# Tuning a minibinder against a NifU domain protein

The target is NIF system FeS cluster assembly NifU N-terminal domain-containing protein, possibly just one domain of it. Its binding site spans several strands and the neighbouring helices and loops.

Target sequence: MNEVKSLMIKSGYSDKAIDYYLQKINVGELKDPSVKVIYTGPCGDTMEIFLEISSNVIEDAKFQAIGCAGAFVSGSALMEMIKGKTLEQSEKIHEMNVIDDLGGIPEAKIHCACLAVRTLRMAIEKFKGSEFHPGTVYKPQ

Starting minibinder, 85 residues: MKRTLMIKPEYDPDNGIDEPILEVNFENMPEKRLKKVMEKSFKKRKKKMSKKNLKKILKQVEKIEKEEEKKIKKTFKKVLKKLLK

The two are predicted to dock like this:
């Protein structure tokens, strides 16, 4: 574990990012999520996001992944940022917001924040597309 | 059973890969689905990783002895060996 921390410092991760990774903040799954999606990015990093949504608000969020430390810290930060936010607020989050919240990640890992944001937007789009209300005949996506 | 596997990468400046960790972390995913997800992920990684780096990862996977990691280890070995052919 000290070896991992030393390598992350050397690579340019902030203290906050390192703490997220070592503590596995928000890593896991939700038993009965409102929605889940999985996405494999061009680099092969893969993220699965689980959201619990009630009344247009994200109540809880977890993720699991195959990837580098950049993918895990980006997922940790993004899941933390969206708890208690509306779907509309969450859709406005960009990769630079995630990087700023972390306090910095290596430049080579910026694509990991992009992966997390894209996966989140896919989850929100999937949730909106699955909504069905009594009395509604058709709802465009 | 947890389906978590963490690989400690050796720092390798010659390949431009300075990532300290490659981790596979999926709880309760059915084994058949996990294999497909890992195959898709590592097919894409092969485009950017040398065979040298893939062989290093395979050697680390082969050293894993923890009981909770044995099922994911077997799946991971099969995926890596297929990509090295």
């Amino acid at each position: 574990m000290n070896e991992v921390k030393s390598l992350m410092i050397k690579s340019g991760y902030s203290d906050k990012a390192i703490d997220y990774y070592l503590q596995k903040i928000n890593v896991g799954e939700l038993k009965d999520p409102s929605v889940k999606v999985i996405y494999t990015g061009p680099c092969g990093d893969t993220m699965e996001i689980f959201l619990e949504i009630s009344s247009n608000v994200i109540e809880d969020a977890k993720f699991q992944a195959i990837g580098c430390a950049g993918a895990f810290v980006s997922g940790s930060a993004l899941m933390e940022m969206i708890k208690g936010k509306t779907l509309e607020q969450s859709e406005k989050i960009h990769e630079m917001n995630v990087i700023d919240d972390l306090g910095g990640i290596p430049e080579a890992k910026i694509h990991c924040a992009c992966l997390a944001v894209r996966t989140l937007r896919m989850a929100i789009e999937k949730f909106k597309g699955s909504e069905f209300h009594p009395g509604t005949v058709y709802k465009p996506q | 059973m947890k389906r978590t596997l963490m690989i400690k990468p050796e720092y390798d400046p010659d390949n431009g890969i300075d990532e300290p960790i490659l981790e596979v972390n999926f709880e309760n995913m059915p084994e058949k689905r996990l294999k497909k997800v890992m195959e898709k992920s590592f097919k894409k990684r092969k485009k950017k990783m040398s065979k040298k780096n893939l062989k290093k990862i395979l050697k680390q996977v082969e050293k894993i002895e923890k009981e909770e990691e044995k099922k994911i280890k077997k799946t991971f070995k099969k995926v890596l060996k297929k990509l090295l052919k």

The binder's second strand pairs with the backbone of target Ala65 and Gly67, while its first helix lies along target Ile38, Thr40 and Gly44. All structures and binding effects here are computed, so treat them as plausible estimates rather than measurements.

Each step mutates the baseline, the best binder so far. Mutations carry forward only when they improve its rank.

## Aspartate 18 to histidine, asparagine 28 to glutamine

Problem: What do these two loop mutations do together?

Solution: The rank hardly moves. Binder residue 18 keeps its backbone hydrogen bond to target Ser11. Residue 28 still bonds to target Glu29, now through its backbone, so neither original side chain appears essential.

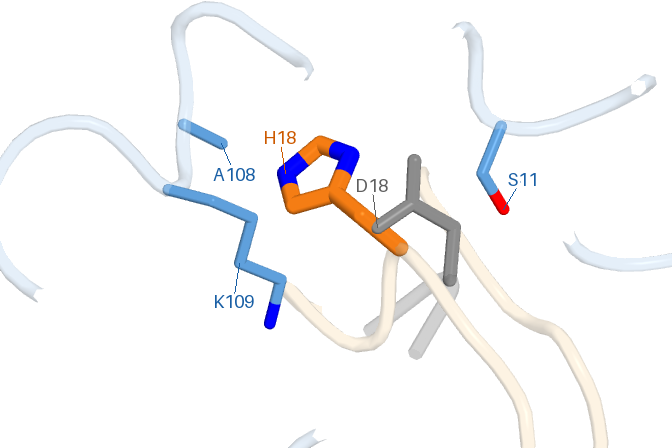
Aspartate 18 (gray) to histidine (orange), with target Ser11, Ala108 and Lys109 in blue. Only one of the repeated predictions is pictured each time, with dashes for its possible hydrogen bonds; the text follows the consensus of the predictions, so the two can differ.

## Glutamate 19 to glutamine

Problem: What follows from removing this loop residue's charge?

Solution: Predicted affinity is about the same. Glutamine keeps the hydrogen bond to target Tyr13 but loses contact with target Cys68, Ala69 and Lys109. The salt bridge to that lysine seems dispensable.

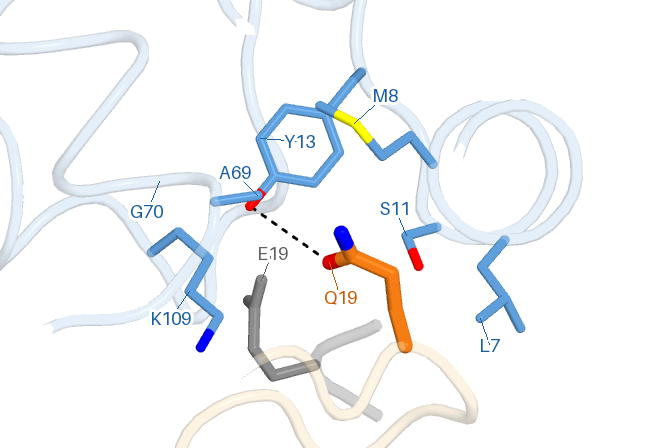
Glutamate 19 to glutamine, near target Tyr13, Ala69 and Lys109.

## Serine 41 to valine

Problem: How does a branched, nonpolar residue fare here in the first helix?

Solution: The design is expected to be a far weaker binder. Serine hydrogen-bonds to the backbone of target Gly44, which valine's side chain cannot do. The mutant cannot be placed reliably on the target, so blaming the lost hydroxyl or added bulk remains an inference.

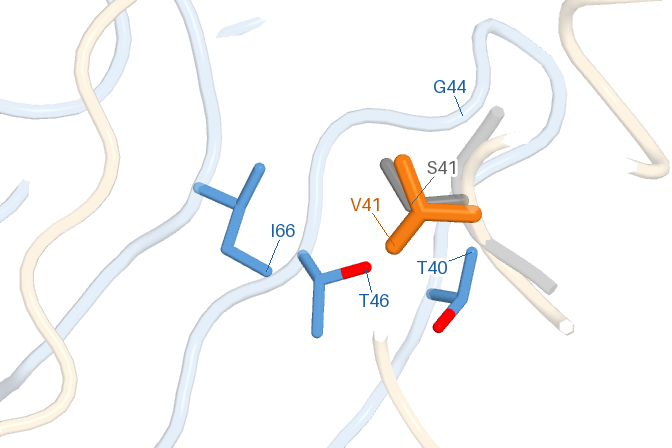
Serine 41 to valine, near target Gly44, Thr46 and Ile66.

## Leucine 22 to phenylalanine, serine 41 to threonine

Problem: What happens when both a strand and a helix residue grow?

Solution: Predicted affinity decreases. Phenylalanine keeps leucine's contact with target Gly67 and adds target Ile66. Threonine retains the bond to target Gly44, gains one to target Thr46 and also touches that isoleucine. Crowding is possible, but neither mutation can be blamed individually.

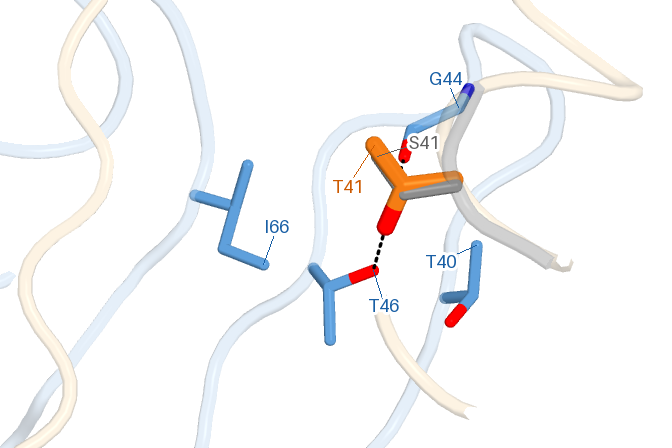
Serine 41 to threonine, near target Gly44, Thr46 and Ile66.

## Valine 24 to threonine

Problem: What does a hydroxyl do at this second-strand position?

Solution: It is predicted to be harmful. Both residues rest against target Ile66, and threonine adds a hydrogen bond to the backbone of target Ala65. That bond may not repay the cost of burying a polar group.

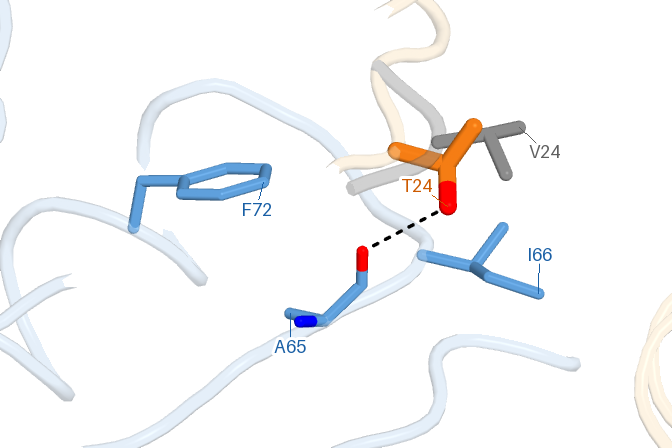
Valine 24 to threonine, near target Ala65, Ile66 and Phe72.

## Glutamate 19 to asparagine

Problem: How does a shorter, neutral loop residue compare?

Solution: It ranks about level with the baseline. Asparagine makes no lasting contact, giving up target Tyr13, Cys68, Ala69 and Lys109. Glutamate's interactions apparently bring little net benefit.

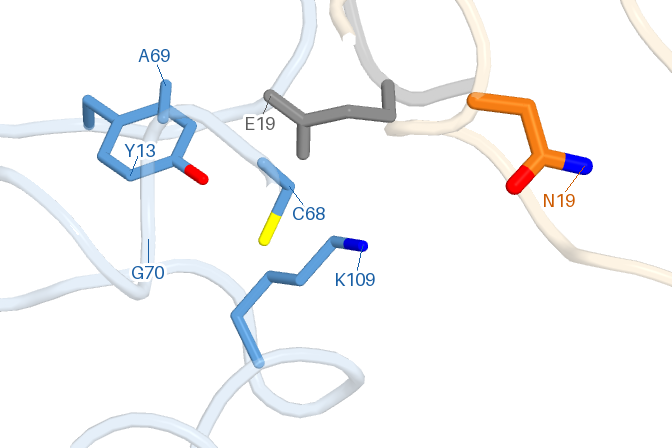
Glutamate 19 to asparagine, near target Tyr13, Cys68 and Lys109.

## Proline 9 to leucine

Problem: What comes of replacing the proline just after the first strand?

Solution: The design is predicted to bind more tightly and becomes the baseline. Neither residue touches the target consistently. Elsewhere, binder Lys8 settles against target Glu3, and binder Asp18 gains a salt bridge to target Lys109. Releasing proline's backbone constraint may let the loop adjust.

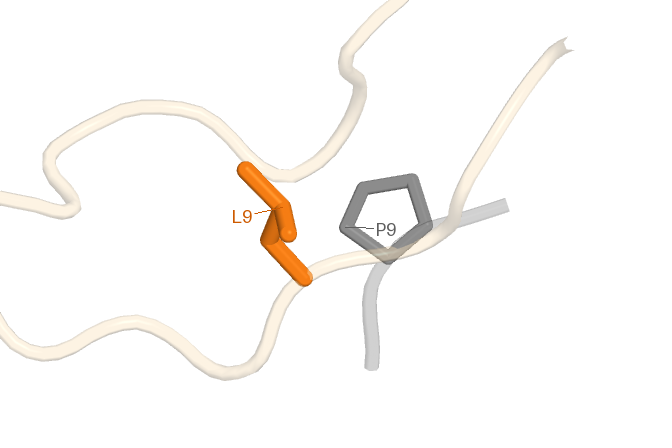
Proline 9 to leucine, with no target residue near enough to show.

## Arginine 45 to tyrosine

Problem: How does an aromatic ring compare with a positive charge in the first helix?

Solution: The mutation is predicted to be harmless, with no clear gain. The salt bridge to target Asp45 becomes a hydrogen bond. Tyrosine lies against target Cys43 and Gly44 but loses arginine's bond to the latter's backbone. These changes may cancel.

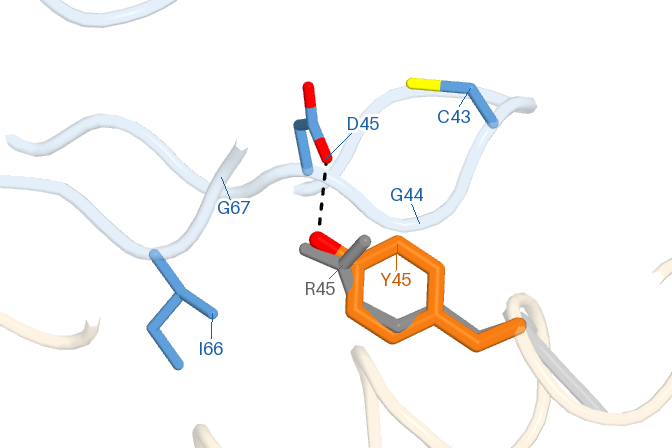
Arginine 45 to tyrosine, near target Cys43, Gly44 and Asp45.

## Glutamate 23 to arginine

Problem: What does reversing this second-strand charge do?

Solution: Predicted affinity barely changes. The salt bridge to target Lys24 gives way to adjacent positive charges. However, backbone pairing with target Gly67 and packing against target Tyr21 and Phe72 survive, and these may matter more.

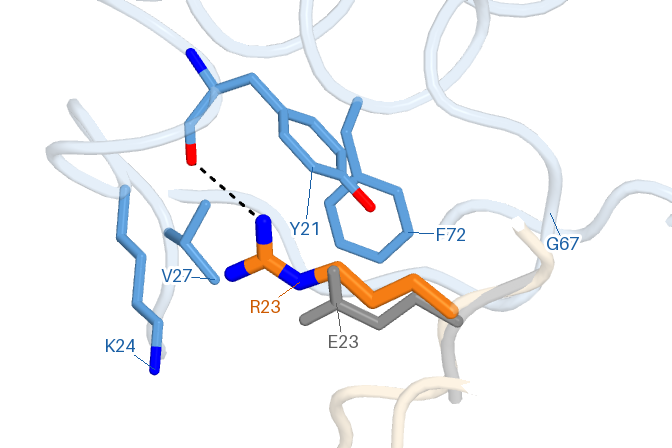
Glutamate 23 to arginine, near target Tyr21, Lys24 and Phe72.

## Glutamate 19 to aspartate

Problem: What if this loop residue shortens but stays negative?

Solution: Predicted affinity increases, and the mutation is kept. Aspartate loses the salt bridge to target Lys109 but still touches it. It keeps the bond to target Tyr13, nestles against that residue and bonds to the backbone of target Ala69. Since glutamine and asparagine change little, short reach and charge probably help in combination.

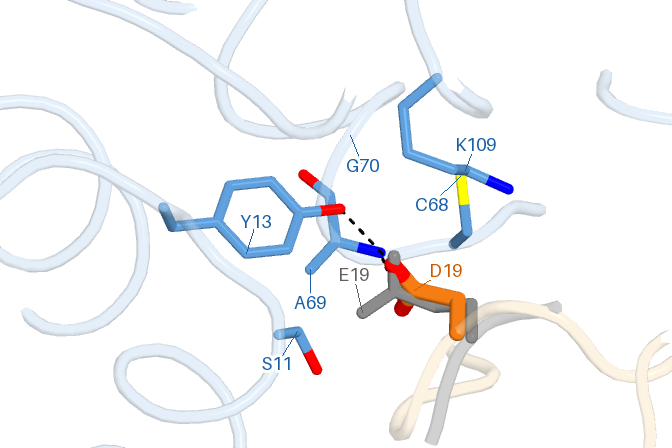
Glutamate 19 to aspartate, near target Tyr13, Ala69 and Lys109.

## Glutamate 23 to glycine, phenylalanine 26 to leucine

Problem: How do smaller residues fare in the second strand and following loop?

Solution: The design ranks lower. Glycine keeps backbone pairing with target Gly67 but loses target Tyr21, Lys24 and Phe72. Leucine retains target Ile66 but loses target Ile38, Gln64 and Ala65. Reduced packing at either position could be responsible.

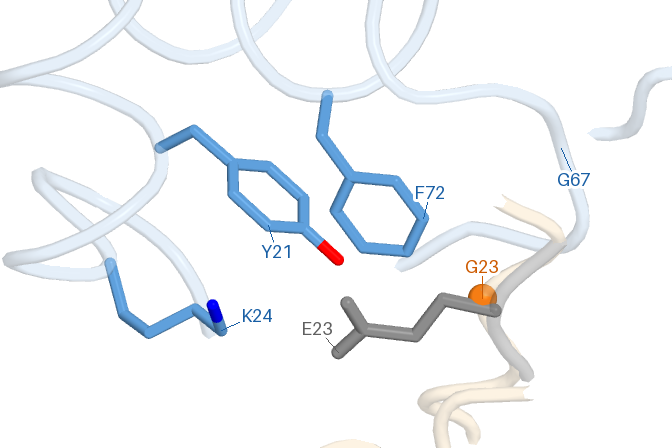
Glutamate 23 to glycine, near target Tyr21, Lys24 and Phe72.

## Lysine 8 to leucine

Problem: What results from making this first-strand residue nonpolar?

Solution: Binding is expected to stay similar. Leucine touches target Glu3 and Leu7 as lysine does, so the lost salt bridge to that glutamate seems to contribute little.

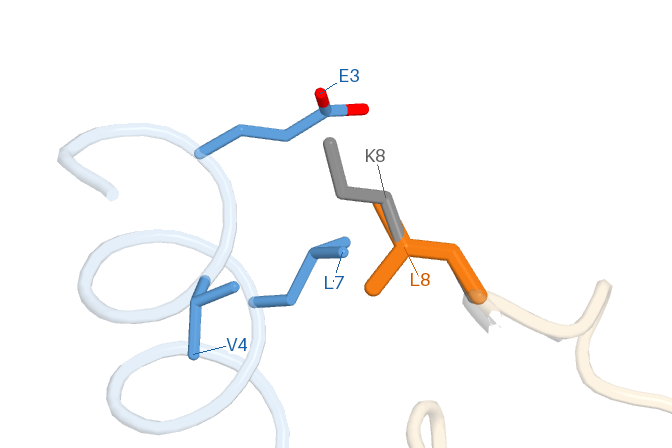
Lysine 8 to leucine, near target Glu3, Val4 and Leu7.

## Phenylalanine 76 to leucine

Problem: What does removing a ring from the third helix do?

Solution: The rank is essentially unchanged, consistent with neither residue making sustained contact with the target.

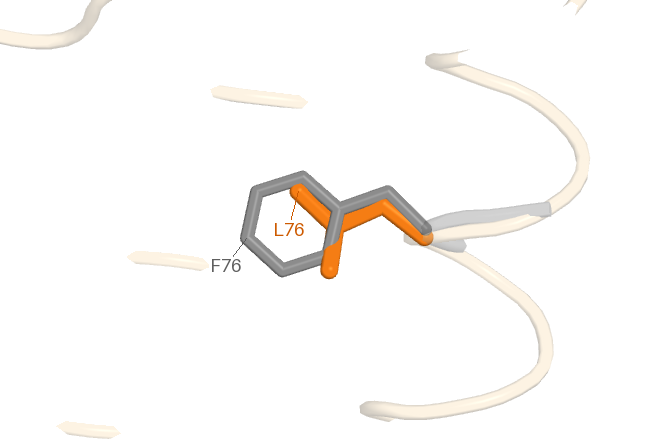
Phenylalanine 76 to leucine, with no target residue near enough to show.

## Glutamate 27 to aspartate, arginine 45 to tyrosine

Problem: How does a shorter loop acid combine with an aromatic helix residue?

Solution: The pair is predicted to be helpful, and both join the baseline. Binder residue 27 leaves the like-charged target Glu29 and bonds through its backbone to target Gln64. Tyrosine again covers target Cys43, Gly44 and Asp45, replacing the salt bridge with a hydrogen bond. Tyrosine alone is neutral on an earlier baseline, so relief of repulsion is plausible, but aspartate is never tested separately.

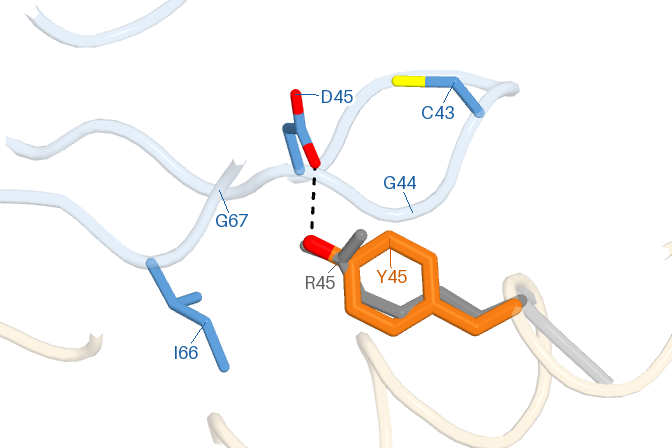
Arginine 45 to tyrosine, beside target Cys43, Gly44 and Asp45.

## Tyrosine 45 to lysine

Problem: What happens when positive charge returns to this helix position?

Solution: The design ranks about the same. Lysine restores the salt bridge to target Asp45 and loses contact with target Cys43, suggesting that charge pairing and ring packing serve comparably here.

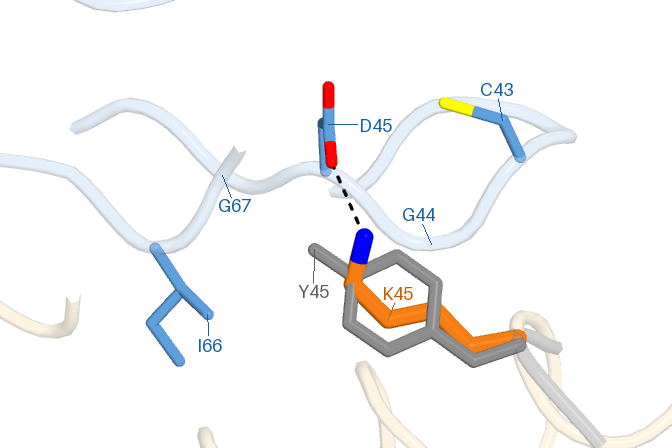
Tyrosine 45 to lysine, near target Cys43, Gly44 and Asp45.

## Phenylalanine 26 to tyrosine

Problem: What does adding a hydroxyl to this loop's ring do?

Solution: The mutant is predicted to bind more weakly. Both rings touch target Ile38, Gln64, Ala65 and Ile66, though binder Ser41 loses contact with target Ile66. The ring's contacts do not explain the drop, but a hydroxyl may suit this largely nonpolar patch poorly.

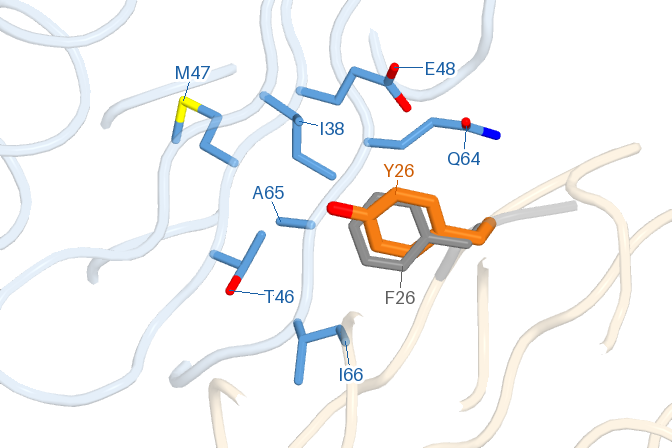
Phenylalanine 26 to tyrosine, near target Ile38, Gln64 and Ile66.

## Isoleucine 21 to valine

Problem: How does trimming one carbon from this strand residue affect the design?

Solution: Predicted affinity holds roughly steady. Valine still reaches target Tyr21 and Ala69, so the extra carbon appears unnecessary.

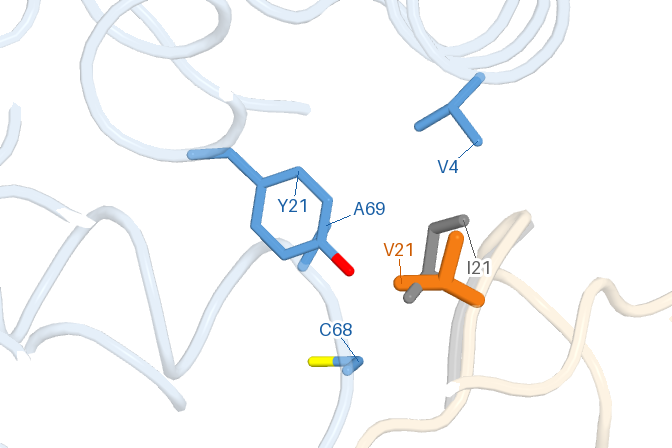
Isoleucine 21 to valine, near target Val4, Tyr21 and Ala69.

## Methionine 29 to tryptophan

Problem: How does a large ring fare in the loop before the first helix?

Solution: A weaker binder is expected. Methionine only grazes target Ile38 and Glu48, whereas tryptophan presses against both and hydrogen-bonds to the glutamate. However, binder Asp19, Asn28 and Ser41 lose packing against target Ala69, Glu29 and Ile66, respectively. The added bulk may shift the wider interface.

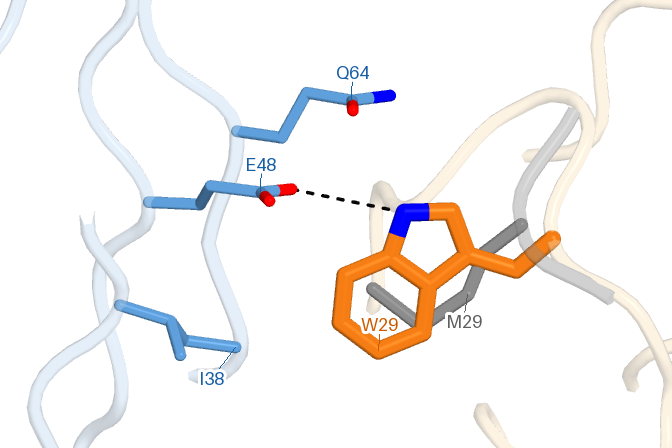
Methionine 29 to tryptophan, near target Ile38, Glu48 and Gln64.

## The resulting design

The best design ranks far higher than the start. It carries proline 9 to leucine, glutamate 19 to aspartate, glutamate 27 to aspartate and arginine 45 to tyrosine.

Final sequence: MKRTLMIKLEYDPDNGIDDPILEVNFDNMPEKRLKKVMEKSFKKYKKKMSKKNLKKILKQVEKIEKEEEKKIKKTFKKVLKKLLK

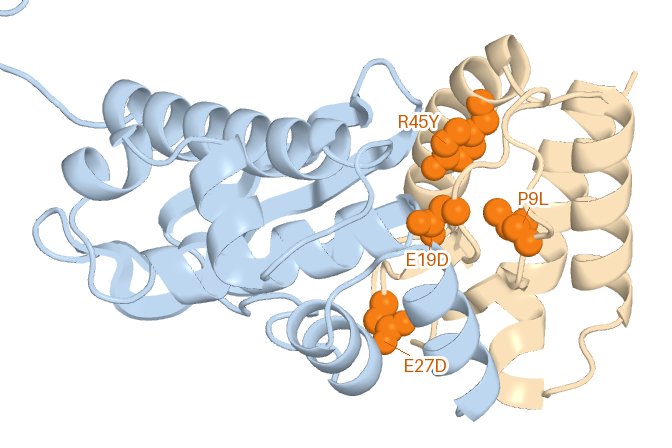
The final complex, with the target pale blue, the binder pale orange and the mutated side chains as orange spheres.

## What this target wants

The modelled interface rests on backbone pairing of binder residues 23 and 25 with target Gly67 and Ala65. Around target Ile66, the predictions favor nonpolar binder Val24 and Phe26, along with the small binder Ser41, whose hydroxyl reaches target Gly44 and Thr46.

They also favor a short acid at binder position 19, facing target Tyr13 and Ala69, leucine over proline at 9, and binder Asp27 combined with Tyr45. Individual salt bridges from binder positions 8, 19, 23 and 45 appear expendable.

In the binder, the predictions argue most strongly against valine at 41, and also against added hydroxyls at 24 or 26 and tryptophan at 29. Shrinking 23 and 26 together is disfavored, as is enlarging 22 and 41 together, even though the larger pair makes new contacts.